# Side-chain swaps in a minibinder for YbeY

How can a small helical protein cover a surface where oily side chains lie among charged ones? Burying nonpolar surface is favourable, but taking water away from a charge has a cost. That is the problem posed by this site on endoribonuclease YbeY from Nitrospinota. All structures and effects on binding here are computed, so they are plausible estimates and not measurements.

Target sequence: MEIFIKNEHPDIKVDTKKIKQHIAKVLDSMDCNEHEISILFIGDQGIRDLNQRFRGIDSPTDVLSFPQLVEDSPETPGPPVLGDVAISLERARTQSKEHGLSMEEELTLLLIHGILHLLGYDHELSDQEEDRMRKKTRELFITVYPGKRLLDTCNF

Starting binder, 67 residues: PSRKEELRAFLLGIFFAYALAWGLTLEEFAQYAAAVRRRFAQLETDEERERYVASLNAEVAEGEKRQ

The predicted pose of the binder on its target:
């Protein structure tokens, strides 16, 4: 299991070692013990640029997931890669206050959501699939933070 | 964290900067990231890894000048 984190936000600091520990628990519980994931922390402008490039949507968002889509090289050696997740730290900070969570708890919640996207959980959007993904996100969050309760205002 | 781990984390920013600078599609991004990961893993010394990262940054800068 390899978890790479890069914080490219100029001002907002995060404890990447602690985030790695929490995400390692998530990946282990999803049976992804041998997988690689990359996590990028950026600001609103950075994530807006990515959203425009890859989704054609010129607006900020909280999380973007980039699954490993290309398997045209059947003999490509290397570790199994889940893909990449990008998060706006500015959005996460605003949302943590709305949710009554610490910044690290909010980042864990967003990362869980992003990881489920990489694993194909919201592969086809429907109300039923959204509910399933929300329930799984909450389940995994509690695995990381036993005894923590998410407020009703949290959209996850 | 080892120097190898630090340099590996730098690749993450390069993937996205390269994609923006050169206008990659999602499939081209995935191919680029996979190729860079594979090449980086084959390098044996931190000096080789540093030179490789520097060359990737130069390619990003070249693409940015075209915009």
């Amino acid at each position: 299991m390899e978890i790479f984190i890069k914080n490219e936000h100029p001002d907002i600091k995060v404890d990447t070692k602690k985030i790695k520990q929490h995400i390692a628990k998530v990946l282990d519980s999803m049976d992804c013990n041998e997988h690689e994931i990359s996590i990028l922390f950026i600001g609103d402008q950075g994530i807006r640029d990515l959203n425009q490039r890859f989704r054609g949507i010129d607006s900020p968002t909280d999380v973007l997931s980039f699954p490993q889509l290309v398997e045209d090289s059947p003999e490509t050696p290397g570790p199994p890669v889940l893909g990449d997740v990008a998060i706006s730290l500015e959005r996460a900070r605003t949302q943590s206050k709305e949710h009554g969570l610490s910044m690290e708890e909010e980042l864990t919640l967003l990362l869980i959501h992003g990881i489920l996207h990489l694993l194909g959980y919201d592969h086809e959007l429907s109300d039923q699939e959204e509910d399933r993904m929300r329930k799984k996100t909450r389940e995994l969050f509690i695995t990381v933070y036993p005894g923590k309760r998410l407020l009703d205002t949290c959209n996850f | 964290p080892s120097r190898k781990e630090e340099l590996r984390a730098f690749l993450l920013g390069i993937f996205f900067a390269y994609a923006l600078a050169w206008g990659l599609t999602l499939e081209e991004f995935a191919q680029y990231a996979a190729a860079v990961r594979r090449r980086f893993a084959q390098l044996e010394t931190d000096e080789e890894r540093e030179r490789y990262v520097a060359s990737l940054n130069a390619e990003v800068a070249e693409g940015e000048k075209r915009q």

Each step alters the working design, the best binder so far. Residues belong to the binder unless identified as the target's.

## 1. Position 10

Q: Is it true that changing phenylalanine 10 to glutamate would leave binding unaffected?

A: No, predicted binding rises. In helix 1, Phe10 rests against target Lys6. Glu10 only grazes that lysine, while Leu26 gains contact with target Phe66. A negative charge probably suits the lysine's surroundings better than an aromatic ring does. Glu10 enters the working design.

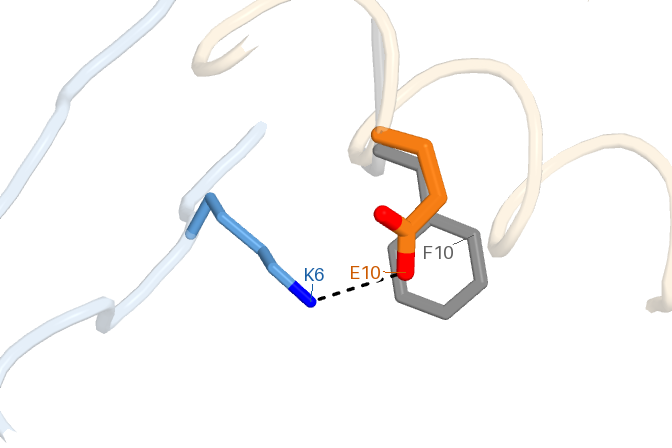
Phenylalanine 10 to glutamate beside target Lys6, with the old side chain gray, the new one orange and target residues blue. Throughout, dashed lines are the polar contacts of just the one model drawn; the text goes by what most predictions agree on, which may be fewer bonds.

## 2. Position 38

Q: Would changing arginine 38 to asparagine disrupt binding?

A: No, modelled binding looks undisturbed. Arg38, in helix 2, brushes target Thr76, and Asn38 brushes target Thr76 and Pro77. Such marginal contacts seem to contribute little. Arg38 stays.

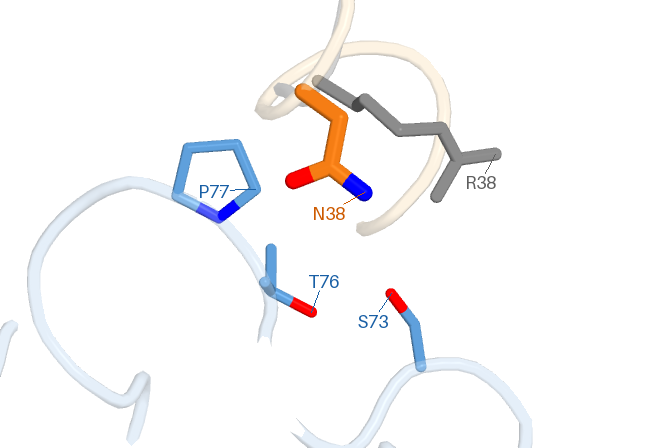
Arginine 38 to asparagine near target Ser73, Thr76 and Pro77.

## 3. Positions 12, 23 and 37

Q: Is complex formation favoured or disfavoured by leucine 12 to lysine, glycine 23 to arginine and arginine 37 to asparagine?

A: Strongly disfavoured in the prediction, which finds no reliable placement for the binder. Before the swaps, Leu12 lies against target strand residues including Ile39 and Leu40, Arg37 forms salt bridges with target Glu36 and Asp84, and Gly23 skims target Arg53. Burying a lysine and removing the bridges could both be costly, but their effects are not separated. The swaps are dropped.

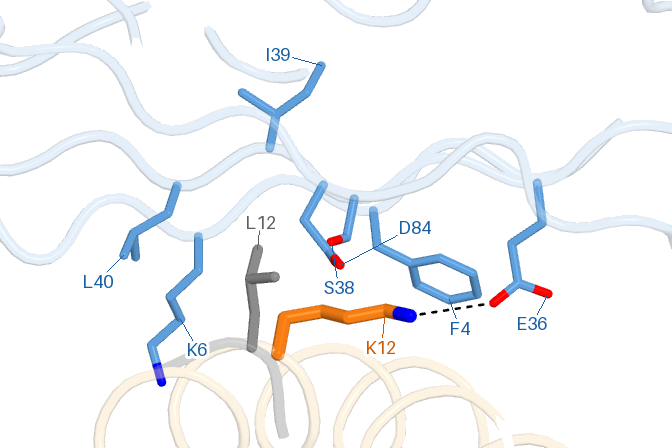
Leucine 12 to lysine among target Lys6, Ser38, Ile39, Leu40 and Asp84.

## 4. Positions 23, 24 and 27

Q: Is it true that glycine 23 to tryptophan, leucine 24 to aspartate and glutamate 27 to tyrosine would leave binding unaffected?

A: No, predicted binding drops sharply. In the loop, Asp24 keeps leucine's backbone hydrogen bond to target Arg53, and Trp23 adds another while leaning on that arginine. Tyr27 grazes target Leu69 and Val70, whereas Glu27 has no lasting partner. These contacts do not explain the loss. The working design stands.

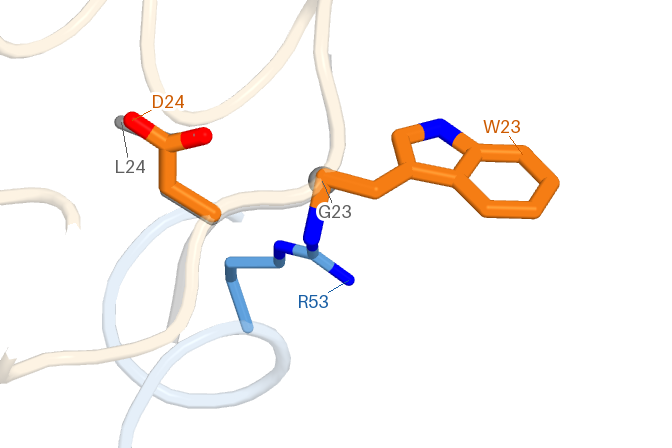
Leucine 24 to aspartate and glycine 23 to tryptophan beside target Arg53.

## 5. Positions 9, 27 and 38

Q: Would alanine 9 to glutamine, glutamate 27 to isoleucine and arginine 38 to threonine disrupt binding?

A: No, computed binding is about the same. All three positions start with little or no contact. Gln9 now meets target Phe4, Ile27 meets target Leu69, and Thr38 hydrogen-bonds to target Thr76. Extra contact need not mean a better design, and none is kept.

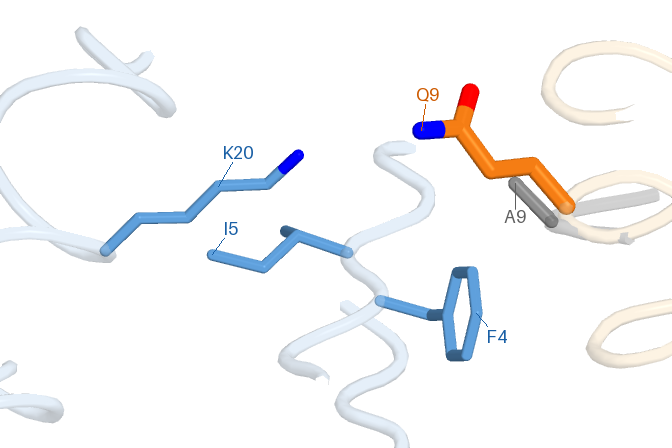
Alanine 9 to glutamine near target Phe4, Ile5 and Lys20.

## 6. Position 24

Q: Is complex formation favoured or disfavoured by leucine 24 to glutamine?

A: Neither; predicted formation is essentially unaffected. The backbone hydrogen bond to target Arg53 gives way to faint contact with target Arg53 and Phe54, so neither that bond nor the leucine appears essential. Leu24 remains.

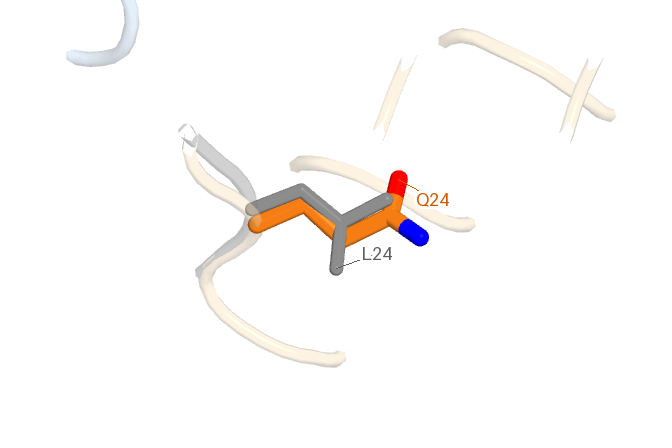
Leucine 24 to glutamine, with no target residue close enough to draw.

## 7. Positions 15, 16 and 20

Q: Is it true that phenylalanine 15 to lysine, phenylalanine 16 to methionine and leucine 20 to lysine would leave binding unaffected?

A: No, modelled binding falls steeply. Along helix 1, Lys15 turns a faint contact with target Asp84 into a salt bridge, and Lys20 pairs with target Asp49. However, Leu20's packing against target Asp49, Leu50 and Arg53 disappears, and Met16 keeps target Leu50 and Phe66 but loses target Leu40 and Asp84. Ala19, Leu26 and Arg37 also lose contacts. The new ion pairs apparently cannot repay the lost packing, and the set is discarded.

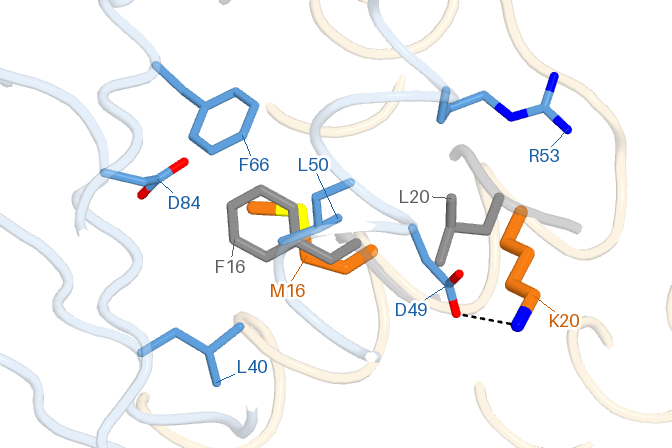
Phenylalanine 16 to methionine and leucine 20 to lysine among target Leu40, Asp49, Leu50, Arg53, Phe66 and Asp84.

## 8. Position 23

Q: Would changing glycine 23 to alanine disrupt binding?

A: No, predicted binding holds. Both residues only skim target Arg53, and although Leu12 loses contact with target Lys6, the loop seems to have room for a methyl group. Gly23 stays.

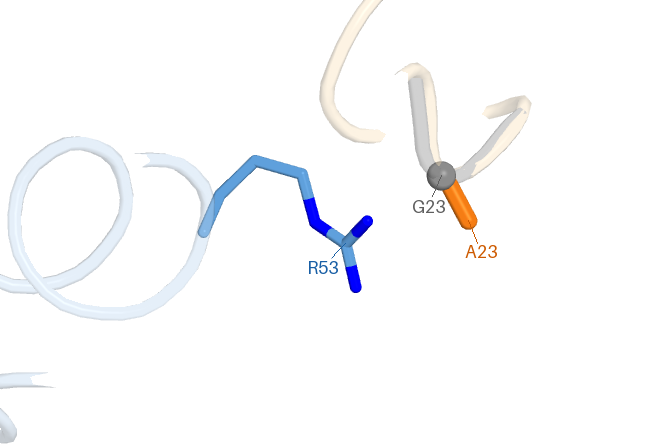
Glycine 23 to alanine beside target Arg53.

## 9. Position 23

Q: Is complex formation favoured or disfavoured by glycine 23 to tryptophan alone?

A: Disfavoured, the prediction says. Trp23 presses against target Arg53, which glycine hardly reaches. Since alanine is tolerated, bulk may strain this loop. The loss is smaller than in step 4, suggesting that at least one other swap there also hurts. Gly23 is retained.

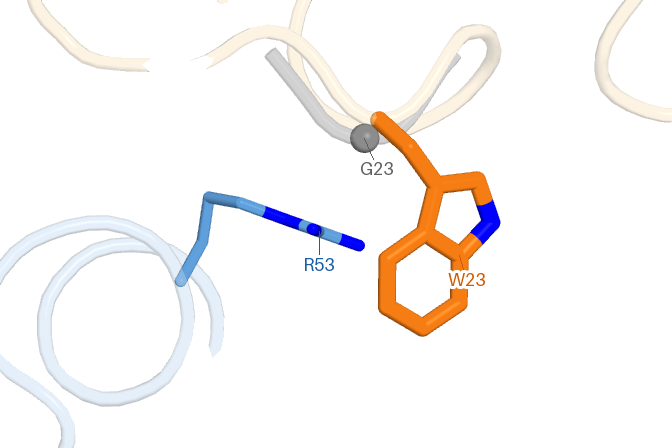
Glycine 23 to tryptophan beside target Arg53.

## 10. Positions 8, 9 and 38

Q: Is it true that arginine 8 to valine, alanine 9 to tryptophan and arginine 38 to serine would leave binding unaffected?

A: No, expected binding drops greatly, and no dependable bound arrangement emerges. Arg8 normally lies on target Phe4, pairs with target Glu36 and hydrogen-bonds to target Ser38, while Ala9 and Arg38 make only glancing contacts. Valine cannot supply those polar bonds, and Trp9 may crowd the strand, so either could be responsible. Nothing carries forward.

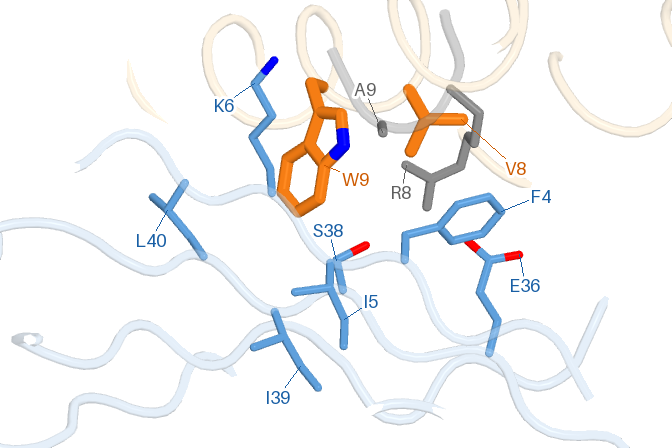
Alanine 9 to tryptophan and arginine 8 to valine near target Phe4, Lys6, Glu36 and Ser38.

## 11. Positions 23, 34 and 37

Q: Would glycine 23 to alanine, alanine 34 to threonine and arginine 37 to methionine disrupt binding?

A: Yes, predicted binding is severely disrupted. In helix 2, Met37 still touches target Val81 but forfeits arginine's bonds to target Glu36, Ser38 and Asp84. Thr34 sits more loosely on target Val70 than alanine does. Ala23 gains a backbone hydrogen bond to target Arg53 and is harmless alone. The lost polar network is a likely cause, though Thr34 may contribute. All are dropped.

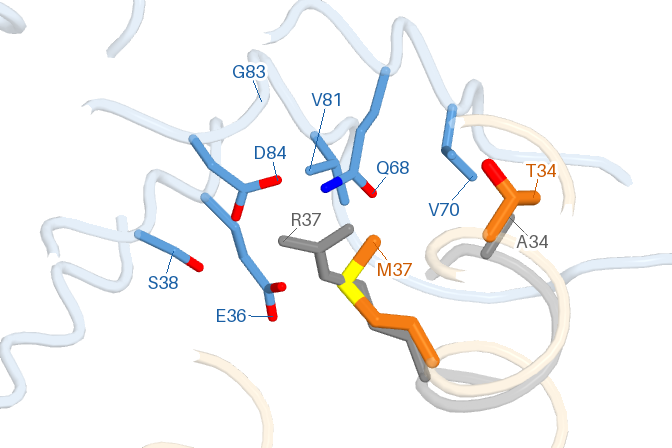
Arginine 37 to methionine and alanine 34 to threonine near target Glu36, Ser38, Val70, Val81 and Asp84.

## 12. Positions 8, 12 and 29

Q: Is complex formation favoured or disfavoured by arginine 8 to glutamate, leucine 12 to glutamate and phenylalanine 29 to valine?

A: Heavily disfavoured as modelled, leaving the binder's position uncertain. In the old arrangement, Glu8 would face its own charge on target Glu36, Glu12 would replace nonpolar packing near target Leu40 and Asp84, and Val29 would lack the ring that meets target Phe54 and Phe66. Any of these could hurt. The working design is unchanged.

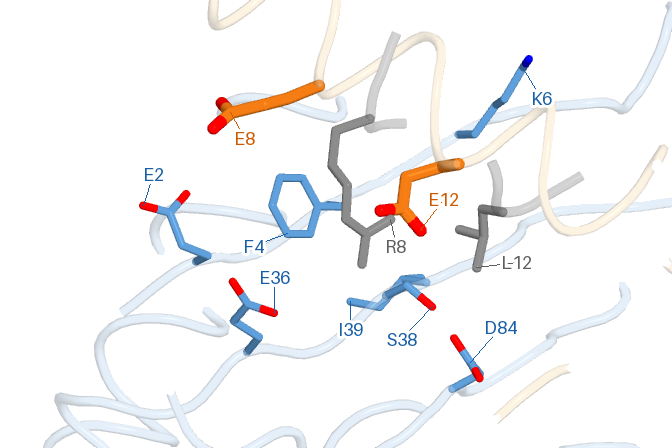
Leucine 12 to glutamate and arginine 8 to glutamate near target Phe4, Glu36, Ser38 and Asp84.

## 13. Position 9

Q: Is it true that changing alanine 9 to isoleucine would leave binding unaffected?

A: No, computed binding rises. Ala9 scarcely reaches target Ile5 and Lys6, whereas Ile9 settles against target Phe4 and Lys6. Glu5 also gains a salt bridge to target Lys20. A medium nonpolar side chain may fit here better than polar glutamine or bulky tryptophan, though those appear only alongside other swaps. Ile9 joins the working design.

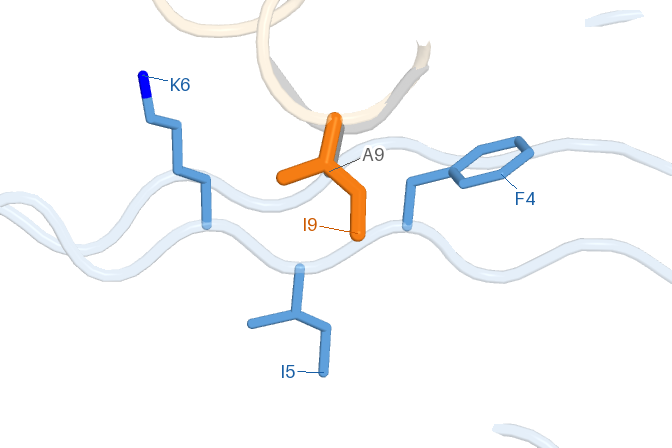
Alanine 9 to isoleucine beside target Phe4, Ile5 and Lys6.

## 14. Positions 12, 30 and 65

Q: Would leucine 12 to isoleucine, alanine 30 to serine and lysine 65 to arginine disrupt binding?

A: No, they enhance predicted binding. Ile12 keeps target Ser38 and Leu40 while trading target Ile39 for target Phe4, Ile5 and Lys6. Ser30, in helix 2, rests on target Leu69 as alanine does, adding hydrogen bonds to that residue's backbone and to target Gln68. Position 65, in helix 3, has no stable contact either way. Broader packing or the new bonds could explain the gain, and all three swaps are kept.

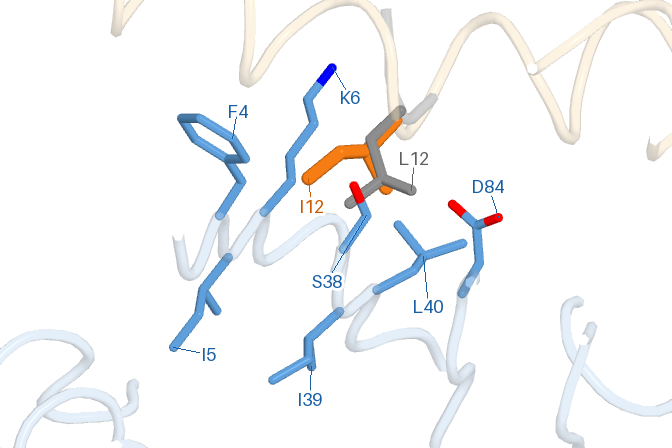
Leucine 12 to isoleucine among target Phe4, Ile5, Lys6, Ser38, Ile39 and Leu40.

## 15. Positions 1, 31 and 38

Q: Is complex formation favoured or disfavoured by proline 1 to glutamine, glutamine 31 to arginine and arginine 38 to lysine?

A: Neither; modelled formation is about the same. Position 1 stays off the interface, Arg31 preserves glutamine's contact with target Val70, and Lys38 gains only a brush with target Pro77. The swaps are not adopted.

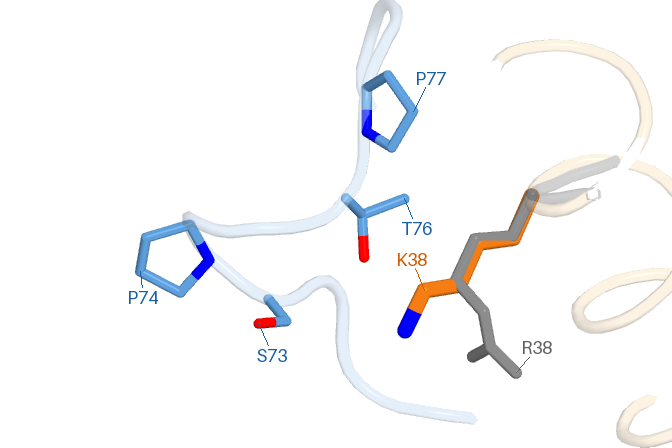
Arginine 38 to lysine near target Ser73, Pro74, Thr76 and Pro77.

## 16. Positions 12, 30 and 38

Q: Is it true that isoleucine 12 to valine, serine 30 to alanine and arginine 38 to lysine would leave binding unaffected?

A: Yes, predicted binding is essentially unaffected. Val12 covers much the same patch, Ala30 gives up serine's hydrogen bonds, and Lys38 grazes target Pro77. Phe16 gains target Ala86, while Glu5 loses target Phe4. Serine's bonds thus seem dispensable, unless the other changes compensate. The working design stands.

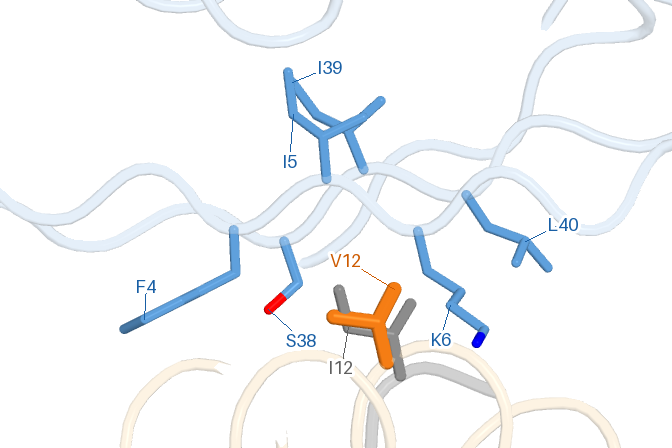
Isoleucine 12 to valine among target Phe4, Ile5, Lys6, Ser38, Ile39 and Leu40.

## 17. Position 19

Q: Would changing alanine 19 to glycine disrupt binding?

A: No, computed binding looks undisturbed. Ala19, in helix 1, rests on target Phe54, while Gly19 only skims target Arg53 and Phe54. The methyl group appears to add little. Ala19 stays.

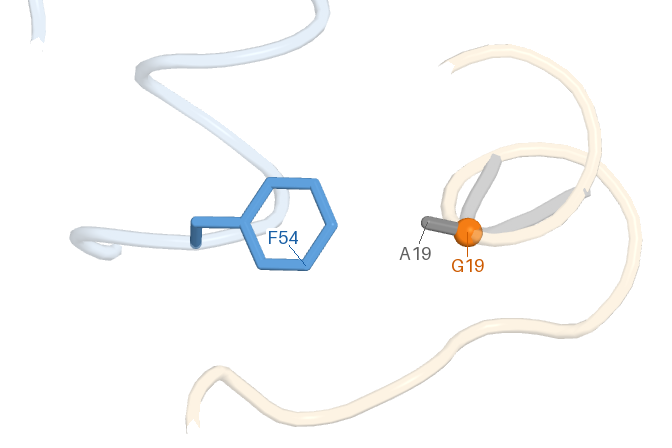
Alanine 19 to glycine beside target Phe54.

## What this target wants

The best design is that of step 14, with far better predicted binding than the start. It carries Ile9, Glu10, Ile12, Ser30 and Arg65.

Final sequence: PSRKEELRIELIGIFFAYALAWGLTLEEFSQYAAAVRRRFAQLETDEERERYVASLNAEVAEGERRQ

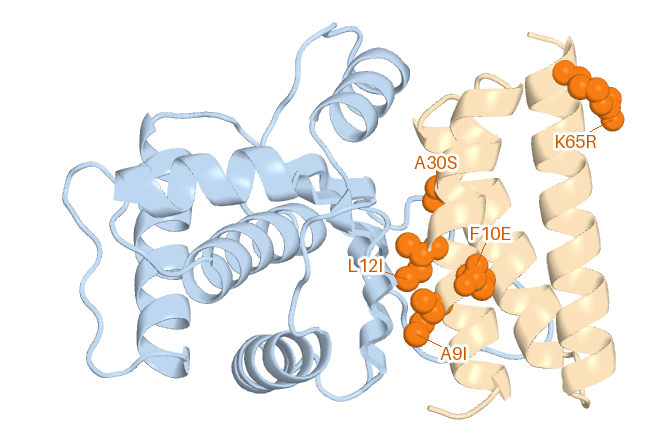
The final complex, with the target pale blue, the binder pale orange and side chains that differ from the start as orange spheres.

The predictions favour a nonpolar centre. Medium aliphatic side chains at positions 9 and 12 cover the target's strands around its Phe4 and Leu40. Aromatic Phe16 and Phe29, flanked by Leu20 and Leu26, cover target Leu50, Phe54 and Phe66.

Around that centre they favour complementary charges: Arg8 with target Glu36, Arg37 with target Glu36 and Asp84, Glu5 with target Lys20, and Glu10 with target Lys6, a salt bridge in the final model. Position 23 is best kept small, alanine or serine suits position 30, and positions 1, 31 and 38 appear permissive.

The predictions argue against bulk at 23 and, from combined swaps only, against a charge at 12, removing Arg8 or Arg37, and trading central packing for salt bridges.